# Substitutions in a minibinder against p063

The target is the protein p063, and the sequence used here may represent just one of its domains. Its binding site combines an exposed strand edge with a neighbouring, largely hydrophobic surface formed by strand and helix side chains.

Target sequence: MNRIVASAVRYNGITFSMPAPARHSDILRPLYDLSETTAICCEQGFLTDTGEFLGRIGAKQLVKDMSQPTIRDTHRTELFSEDLW

Starting binder, 88 residues: FNTLAYIIRAIARFAKANLYIPVFYKGVEITVDPLPGGRFKVTLKFEDGKEETVTVKDLKGLVEYLYEFLKNRFPNEELELDFEEAVQ

Structure prediction before any mutation:
């Protein structure tokens, strides 16, 4: 468990991800076209380099714990893709 | 909600839009890449690090391959798919 590498969303155990520099909107737009409910109700988060999904809070903690470089600090407890890329 | 069917429909919809978004589900990562001639490369990556690849001829072949893979991998999960809808 080392670092955040991708934007991701999770719904019903399914994780959709896109590597940096993609943002959640790049994933959500095509999902919305397929299913409005999936895009609205999914959990937005990130993938680690080991393939683990973390929500915004867990991902923020990982970035802090591992001292992963950031370019912005948007929110105290939640990570946003804009913080990393 | 039919999760396995949704996975197949999402991948097919992405491929029709020339989008190739990796999908992770219960220990398998499914990645699709385009190949010349309207073909696709399907890569399956498993938790133990094993990786399998297959080439499918077209969108119909992609949907059929994914159906068989998911049905065999998750035999206790419901999988009901409208193939005509998925490829159109």
């Amino acid at each position: 468990m080392n670092r955040i590498v991708a934007s991701a969303v999770r719904y019903n155990g399914i994780t959709f991800s896109m590597p940096a520099p993609a943002r959640h909107s790049d994933i959500l737009r095509p999902l919305y076209d397929l299913s409005e409910t999936t895009a609205i109700c999914c959990e937005q988060g990130f993938l680690t380099d080991t393939g683990e999904f973390l929500g915004r809070i867990g991902a923020k903690q990982l970035v802090k714990d591992m001292s992963q470089p950031t370019i912005r600090d948007t929110h105290r407890t939640e990570l946003f893709s804009e913080d990393l890329w | 909600f039919n999760t396995l069917a949704y996975i197949i429909r999402a991948i097919a919809r992405f491929a029709k839009a020339n989008l190739y978004i990796p999908v992770f589900y219960k220990g398998v990562e499914i990645t699709v890449d385009p190949l010349p001639g309207g073909r696709f490369k399907v890569t399956l990556k498993f938790e133990d690090g094993k990786e399998e690849t297959v080439t499918v001829k077209d969108l119909k072949g992609l949907v059929e391959y994914l159906y068989e893979f998911l049905k065999n991998r998750f035999p206790n999960e419901e999988l009901e798919l409208d193939f005509e809808e998925a490829v159109q």

In the starting model, the binder's first strand paired with target Thr15 and Ser17, while its first helix lay across target Ile14, Phe16, Pro30, Leu31, Leu34 and Thr38. Each variant was made from the best design so far and compared with it. All structures and binding effects described here are computed estimates that would need confirming by experiment.

## Phe1 to Ile and Phe24 to Leu

The first variant replaced binder Phe1 with Ile and Phe24 with Leu, and predicted binding was essentially unchanged. Phe1, in the terminal loop, had rested against target Tyr11 and Asn12, whereas Ile made no lasting contact. On the first strand, Leu24 kept the backbone hydrogen bond to target Thr15 but lost the ring's packing against Thr15 and Leu47. Neither ring therefore seemed essential. The starting design was retained.

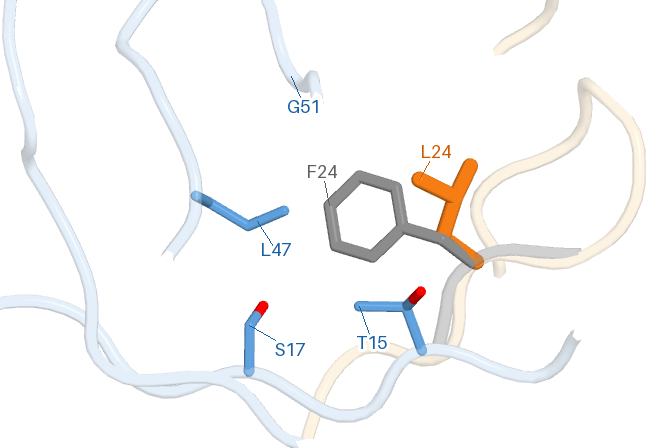
Binder Phe24 to Leu near target Thr15, Ser17 and Leu47, with the old side chain gray, the new one orange and target residues blue. In every panel, a dashed line is a polar contact in that particular model; only those that persist from model to model count as bonds in the text.

## Phe24 to Tyr

Changing binder Phe24 to Tyr was predicted to be harmless, though no help. Tyr preserved both the backbone hydrogen bond to target Thr15 and the packing against Thr15 and Leu47. That bond had survived with Phe, Leu and Tyr, suggesting that this position contributed mainly through its backbone. Phe24 stayed.

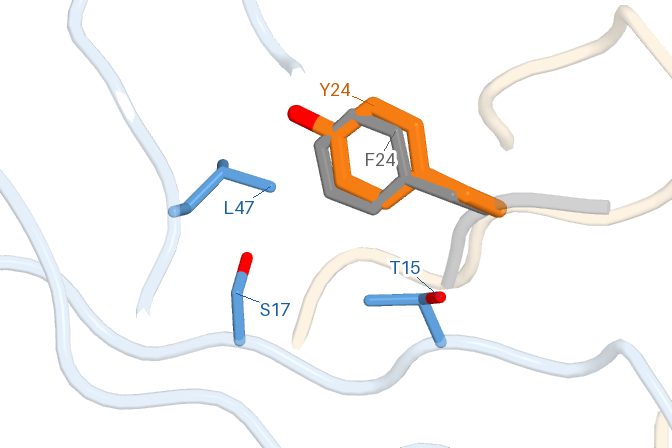
Binder Phe24 to Tyr beside target Thr15, Ser17 and Leu47.

## Phe14 to Gln

With binder Phe14 changed to Gln, predicted affinity decreased sharply. The Phe ring had extended from the first helix onto target Phe16, Pro30 and Leu31. The variant could not be placed on the target with confidence, so its contacts could not be read. A flexible, polar amide was probably a poor replacement for a broad ring on this nonpolar patch. The substitution was dropped.

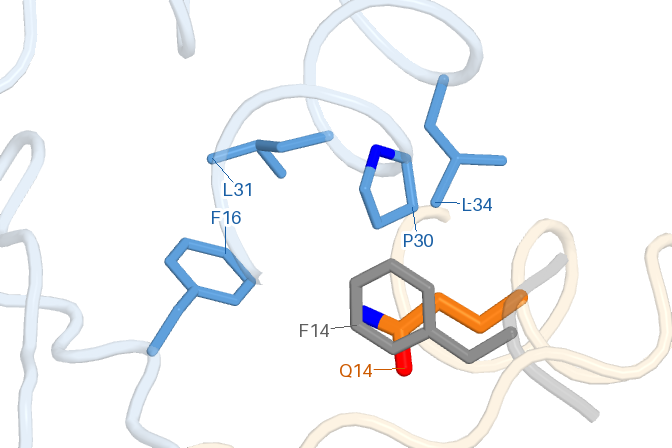
Binder Phe14 to Gln with target Phe16, Pro30, Leu31 and Leu34.

## Glu78 to Lys

Reversing the charge of binder Glu78 with Lys left predicted binding about the same. Neither side chain at this loop position made a stable contact with the target, which plausibly explains why the charge mattered so little. Glu78 was kept.

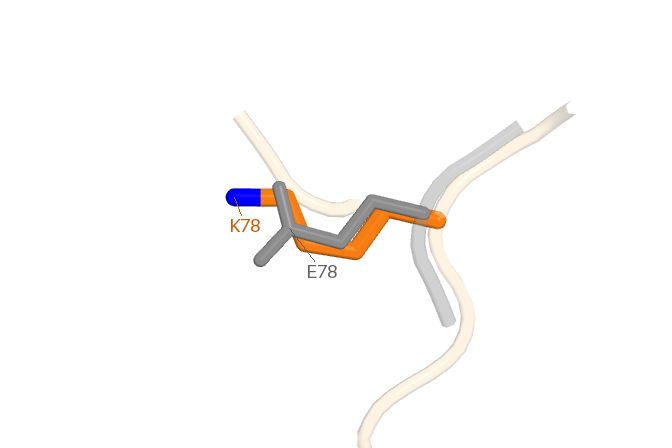
Binder Glu78 to Lys, with no target residue close enough to be drawn.

## Tyr6 to Glu

Binder Tyr6 to Glu was predicted to be very harmful. From the first helix, Tyr had packed against target Ile14, Phe16, Leu34 and Thr38 and formed a hydrogen bond with Thr38. Glu only grazed Ile14, Ser35 and Thr38. The likely cost was twofold: the ring's packing disappeared, and a carboxylate that prefers water was brought to a mostly hydrophobic surface. This variant was set aside.

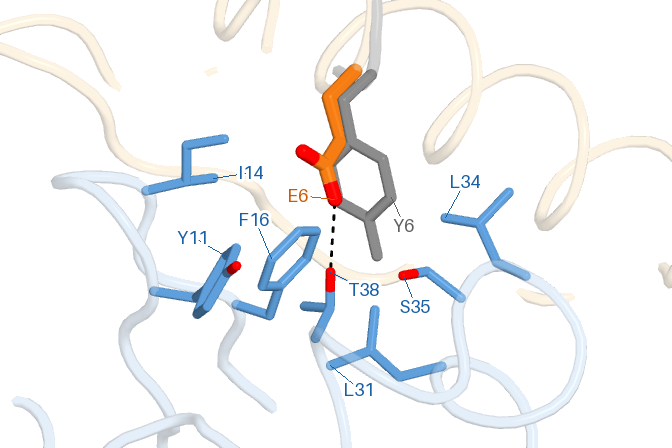
Binder Tyr6 to Glu among target Ile14, Phe16, Leu34, Ser35 and Thr38.

## Phe14 to Met

Predicted binding was reduced when Met replaced binder Phe14. Met reached target Leu34 instead of Phe16, Pro30 and Leu31. Along the same binder helix, Arg13 gained a hydrogen bond to the backbone of target Leu34, but Tyr6 lost its packing against target Phe16, Leu34 and Thr38. Hydrophobic character alone was apparently insufficient, and the ring may also have helped seat the rest of the helix. Met was not adopted.

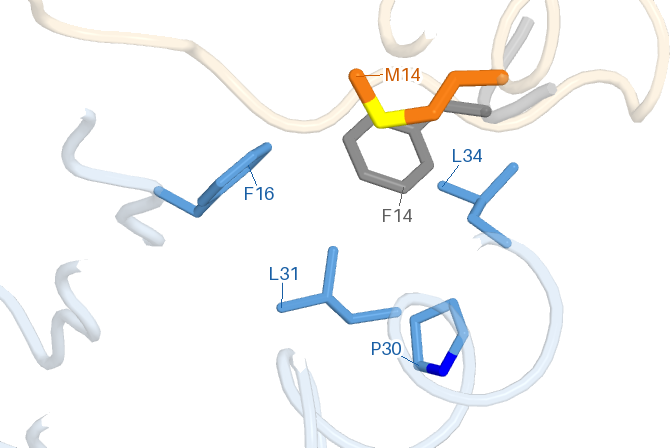
Binder Phe14 to Met near target Phe16, Pro30, Leu31 and Leu34.

## Phe1 to His and Ala10 to Leu

A variant combining binder Phe1 to His with Ala10 to Leu was far inferior by the computed score. His1 did not maintain the contacts with target Tyr11 and Asn12. In the first helix, Ala10 had touched only target Phe16; Leu also reached Leu31 and Leu34, while binder Tyr6 lost contact with Phe16.

The larger side chain may have crowded a closely fitting surface. Since losing the Phe1 contacts had been tolerated earlier, Leu10 was the likelier cause, but neither substitution was tested alone. Both were discarded.

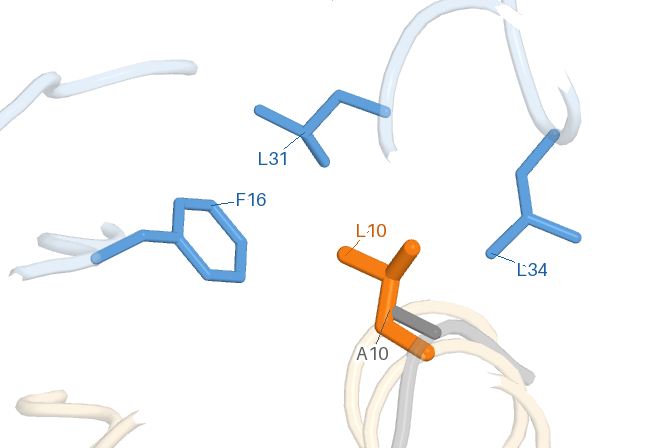
Binder Ala10 to Leu against target Phe16, Leu31 and Leu34.

## Phe14 to Leu

Substituting Leu for binder Phe14 greatly reduced predicted binding. Of the ring's three partners on the target, Leu retained Pro30 and lost Phe16 and Leu31. Although strongly hydrophobic, its shorter, branched side chain seemed unable to span the patch as a flat ring did. Phe14 remained in place.

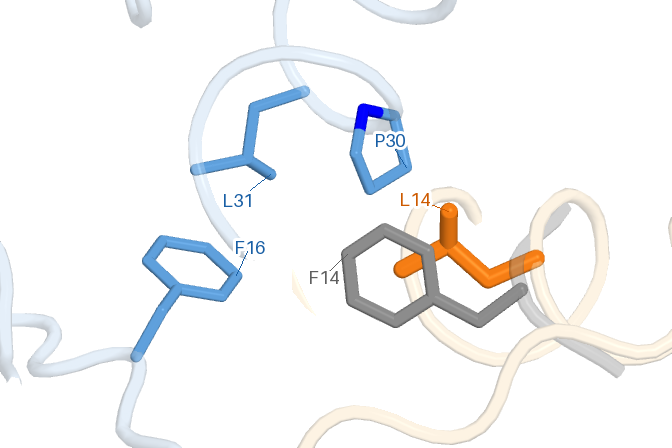
Binder Phe14 to Leu beside target Phe16, Pro30 and Leu31.

## Leu19 to Tyr and Tyr25 to Phe

Predicted affinity decreased when binder Leu19 became Tyr and Tyr25 became Phe. Loop residue 19 still lay against target Pro30, and residue 25, on the first strand, still met target Gly13 and Ile14. These unchanged contacts did not explain the decline, and the effect of the bulkier loop residue could not be separated from that of the missing hydroxyl. Neither substitution was carried forward.

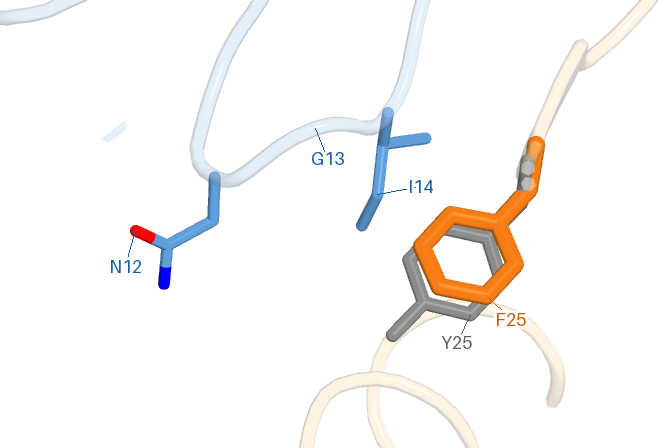
Binder Tyr25 to Phe next to target Asn12, Gly13 and Ile14.

## Ile21 to Leu

Exchanging binder Ile21 for its isomer Leu was predicted to be harmful. Both packed from the first strand against target Phe16 and Met18, so the contacts offered no clear reason. Ile branches next to the backbone and generally favors strands more than Leu does, which may have helped it hold this segment in shape. Ile21 was retained.

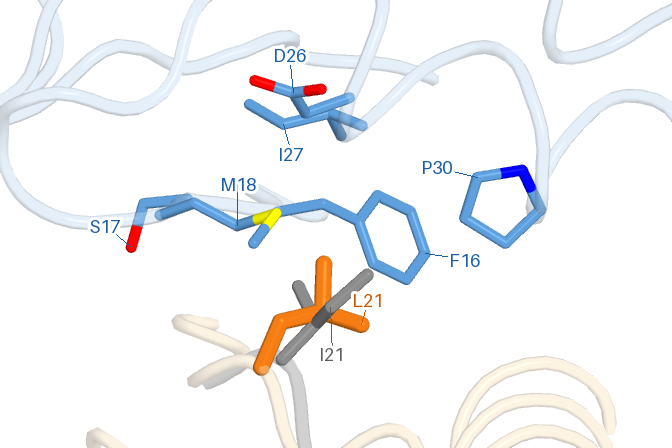
Binder Ile21 to Leu near target Phe16, Met18, Ile27 and Pro30.

## Tyr6 to Phe

Replacing binder Tyr6 with Phe improved predicted binding. The ring still packed against target Phe16, Leu34 and Thr38, and it touched Ser35 in place of Ile14. Removing the hydroxyl eliminated the hydrogen bond to Thr38, which may never have repaid the cost of taking that group out of water. Together with the Glu result, this suggested that the site preferred a nonpolar ring. The Phe6 variant became the best design so far.

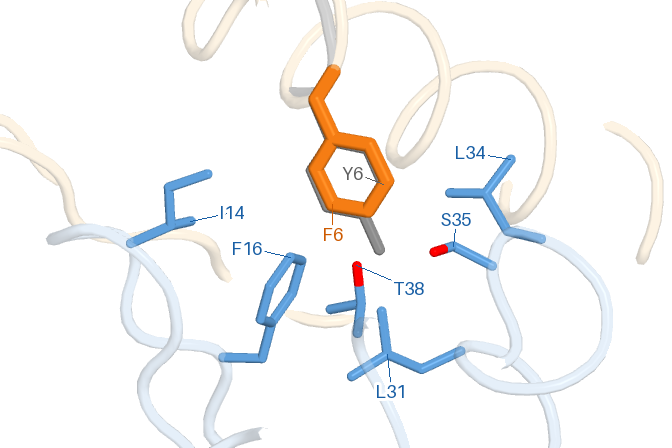
Binder Tyr6 to Phe among target Ile14, Phe16, Leu34, Ser35 and Thr38.

## Glu29 to Lys

On the Phe6 design, changing binder Glu29 to Lys made no appreciable difference to predicted affinity. This residue sat on the second strand and had no consistent target partner with either charge. The substitution was not kept.

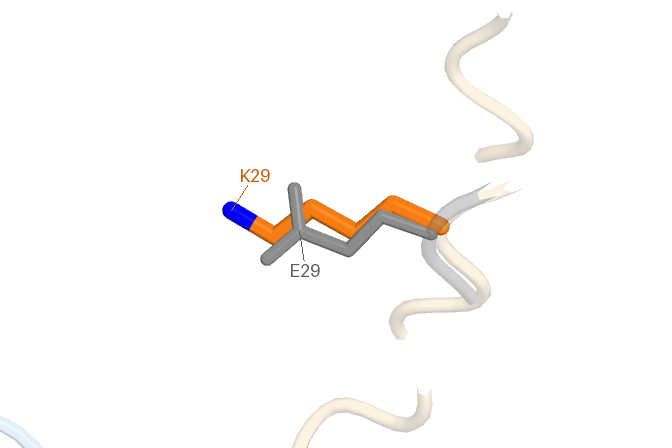
Binder Glu29 to Lys, with no target residue near enough to appear.

## Glu29 to Lys and Thr31 to Ile

Binder Glu29 to Lys together with Thr31 to Ile gave a variant that was superior by the computed score. Lys29 just brushed target Leu47, while position 31, also on the second strand, had no persistent target contact as Thr or Ile. The contacts thus did little to explain the gain.

Because Lys29 alone had been neutral, the benefit presumably came from Ile31 or from the combination, perhaps through better packing within the binder. Both substitutions joined Phe6 in the best design so far.

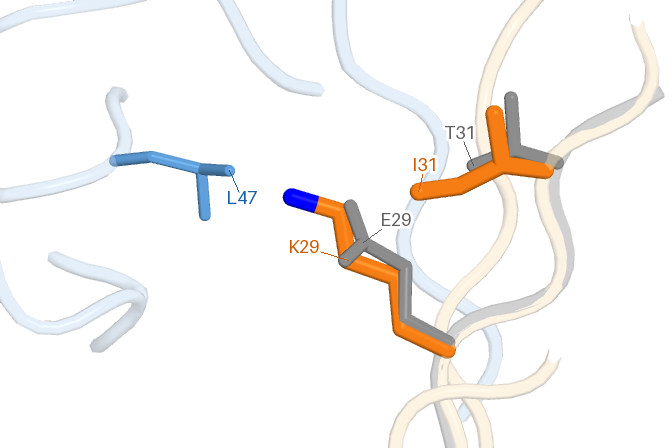
Binder Glu29 to Lys and Thr31 to Ile, shown with target Leu47.

## Phe14 to Tyr

Predicted binding was reduced by changing binder Phe14 to Tyr. The ring kept its contacts with target Phe16, Pro30 and Leu31, and the variant added a hydrogen bond from Tyr14 to the backbone of target Ile27. Binder Arg13 gained target Pro30, while binder Phe6 traded target Leu31, Ser35 and Thr38 for Tyr11 and Ile14.

Accommodating the hydroxyl may have shifted the helix, or burying it may have cost more than the new bond returned. Phe14 stayed, having outperformed Gln, Met, Leu and Tyr in the predictions.

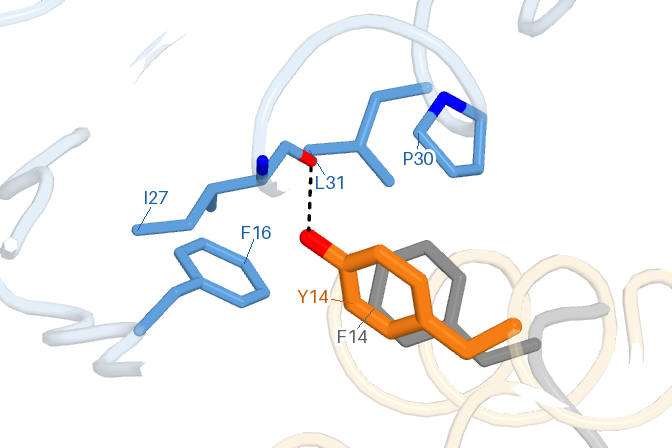
Binder Phe14 to Tyr with target Phe16, Ile27, Pro30 and Leu31.

## Thr55 to Ile

Binder Thr55 to Ile left predicted binding effectively unchanged. Neither residue engaged the target steadily from this position on the fourth strand. The same exchange had been part of a gain on the second strand, so any benefit of Ile over Thr appeared to depend on location. Thr55 was left as it was.

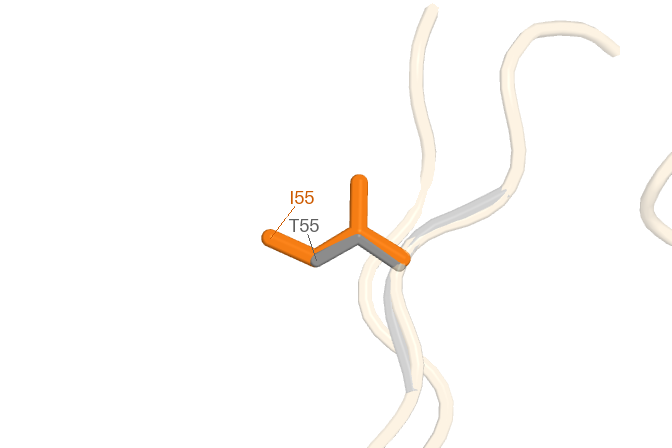
Binder Thr55 to Ile, with no target residue within drawing range.

## Pro22 to Ser

Predicted affinity increased when Ser replaced binder Pro22 on the first strand. Both residues formed a backbone hydrogen bond with target Ser17, but contacts changed along the binder's first helix. Phe14 gained target Met18, Phe6 exchanged target Leu31 and Ser35 for Ile14, and Arg13 moved from target Leu34 to Pro30.

Proline restricts the backbone and lacks an amide hydrogen, so Ser may have allowed more regular strand pairing and a better seating of the helix. Ser22 was added to the best design so far.

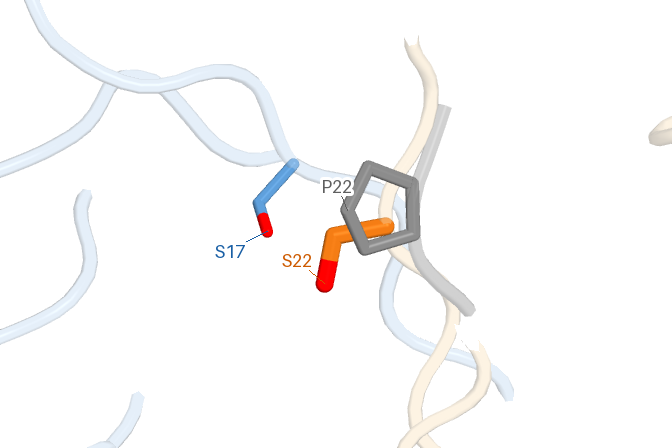
Binder Pro22 to Ser opposite target Ser17.

## Tyr20 to Arg

Changing binder Tyr20 to Arg was predicted to be about neutral. Tyr, in the loop before the first strand, had packed against target Met18 and Pro19, whereas Arg made only glancing contact with Met18. Binder Leu19 picked up packing against target Met18, possibly making up the loss. Tyr20 was kept.

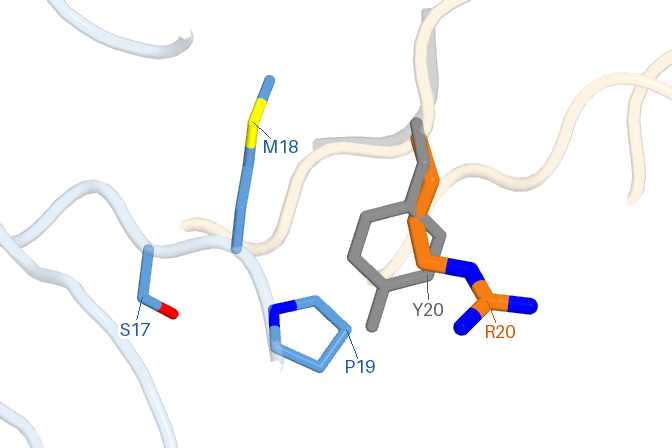
Binder Tyr20 to Arg near target Ser17, Met18 and Pro19.

## The final design

The best design overall carried Tyr6 to Phe, Pro22 to Ser, Glu29 to Lys and Thr31 to Ile. Its predicted binding was greatly improved over the start, and its interface was modelled with confidence.

Final binder sequence: FNTLAFIIRAIARFAKANLYISVFYKGVKIIVDPLPGGRFKVTLKFEDGKEETVTVKDLKGLVEYLYEFLKNRFPNEELELDFEEAVQ

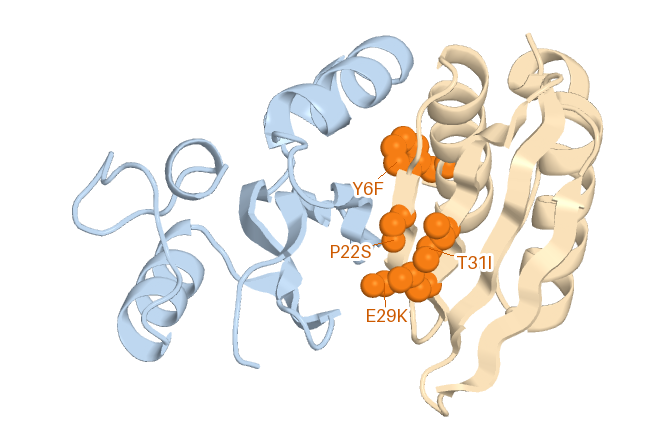
The whole final complex, with the target pale blue, the binder pale orange and side chains that differ from the start shown as orange spheres.

## What this target wants from a binder

The predictions favored two nonpolar rings on the binder's first helix. In the final model, Phe6 covered target Ile14, Phe16, Leu34 and Thr38, while Phe14 covered target Met18, Ile27, Pro30 and Leu31. Phe surpassed Tyr at both positions despite Tyr's extra hydrogen bond. Between them, small Ala10 against target Phe16 looked the safer choice, although Leu was tested only in a pair.

They also favored a strand paired with the target's edge, with binder residues 22 and 24 bonding through their backbones to target Ser17 and Thr15. Ser was preferred to Pro at 22, and Ile to Leu at 21, facing target Phe16 and Met18. Lys29 with Ile31 was predicted to help, probably indirectly. The substitutions at binder positions 20, 24, 55 and 78 were tolerated.

By these predictions, the main things to avoid were Glu at binder position 6, polar or aliphatic replacements for Phe14, and the two paired substitutions His1 with Leu10 and Tyr19 with Phe25.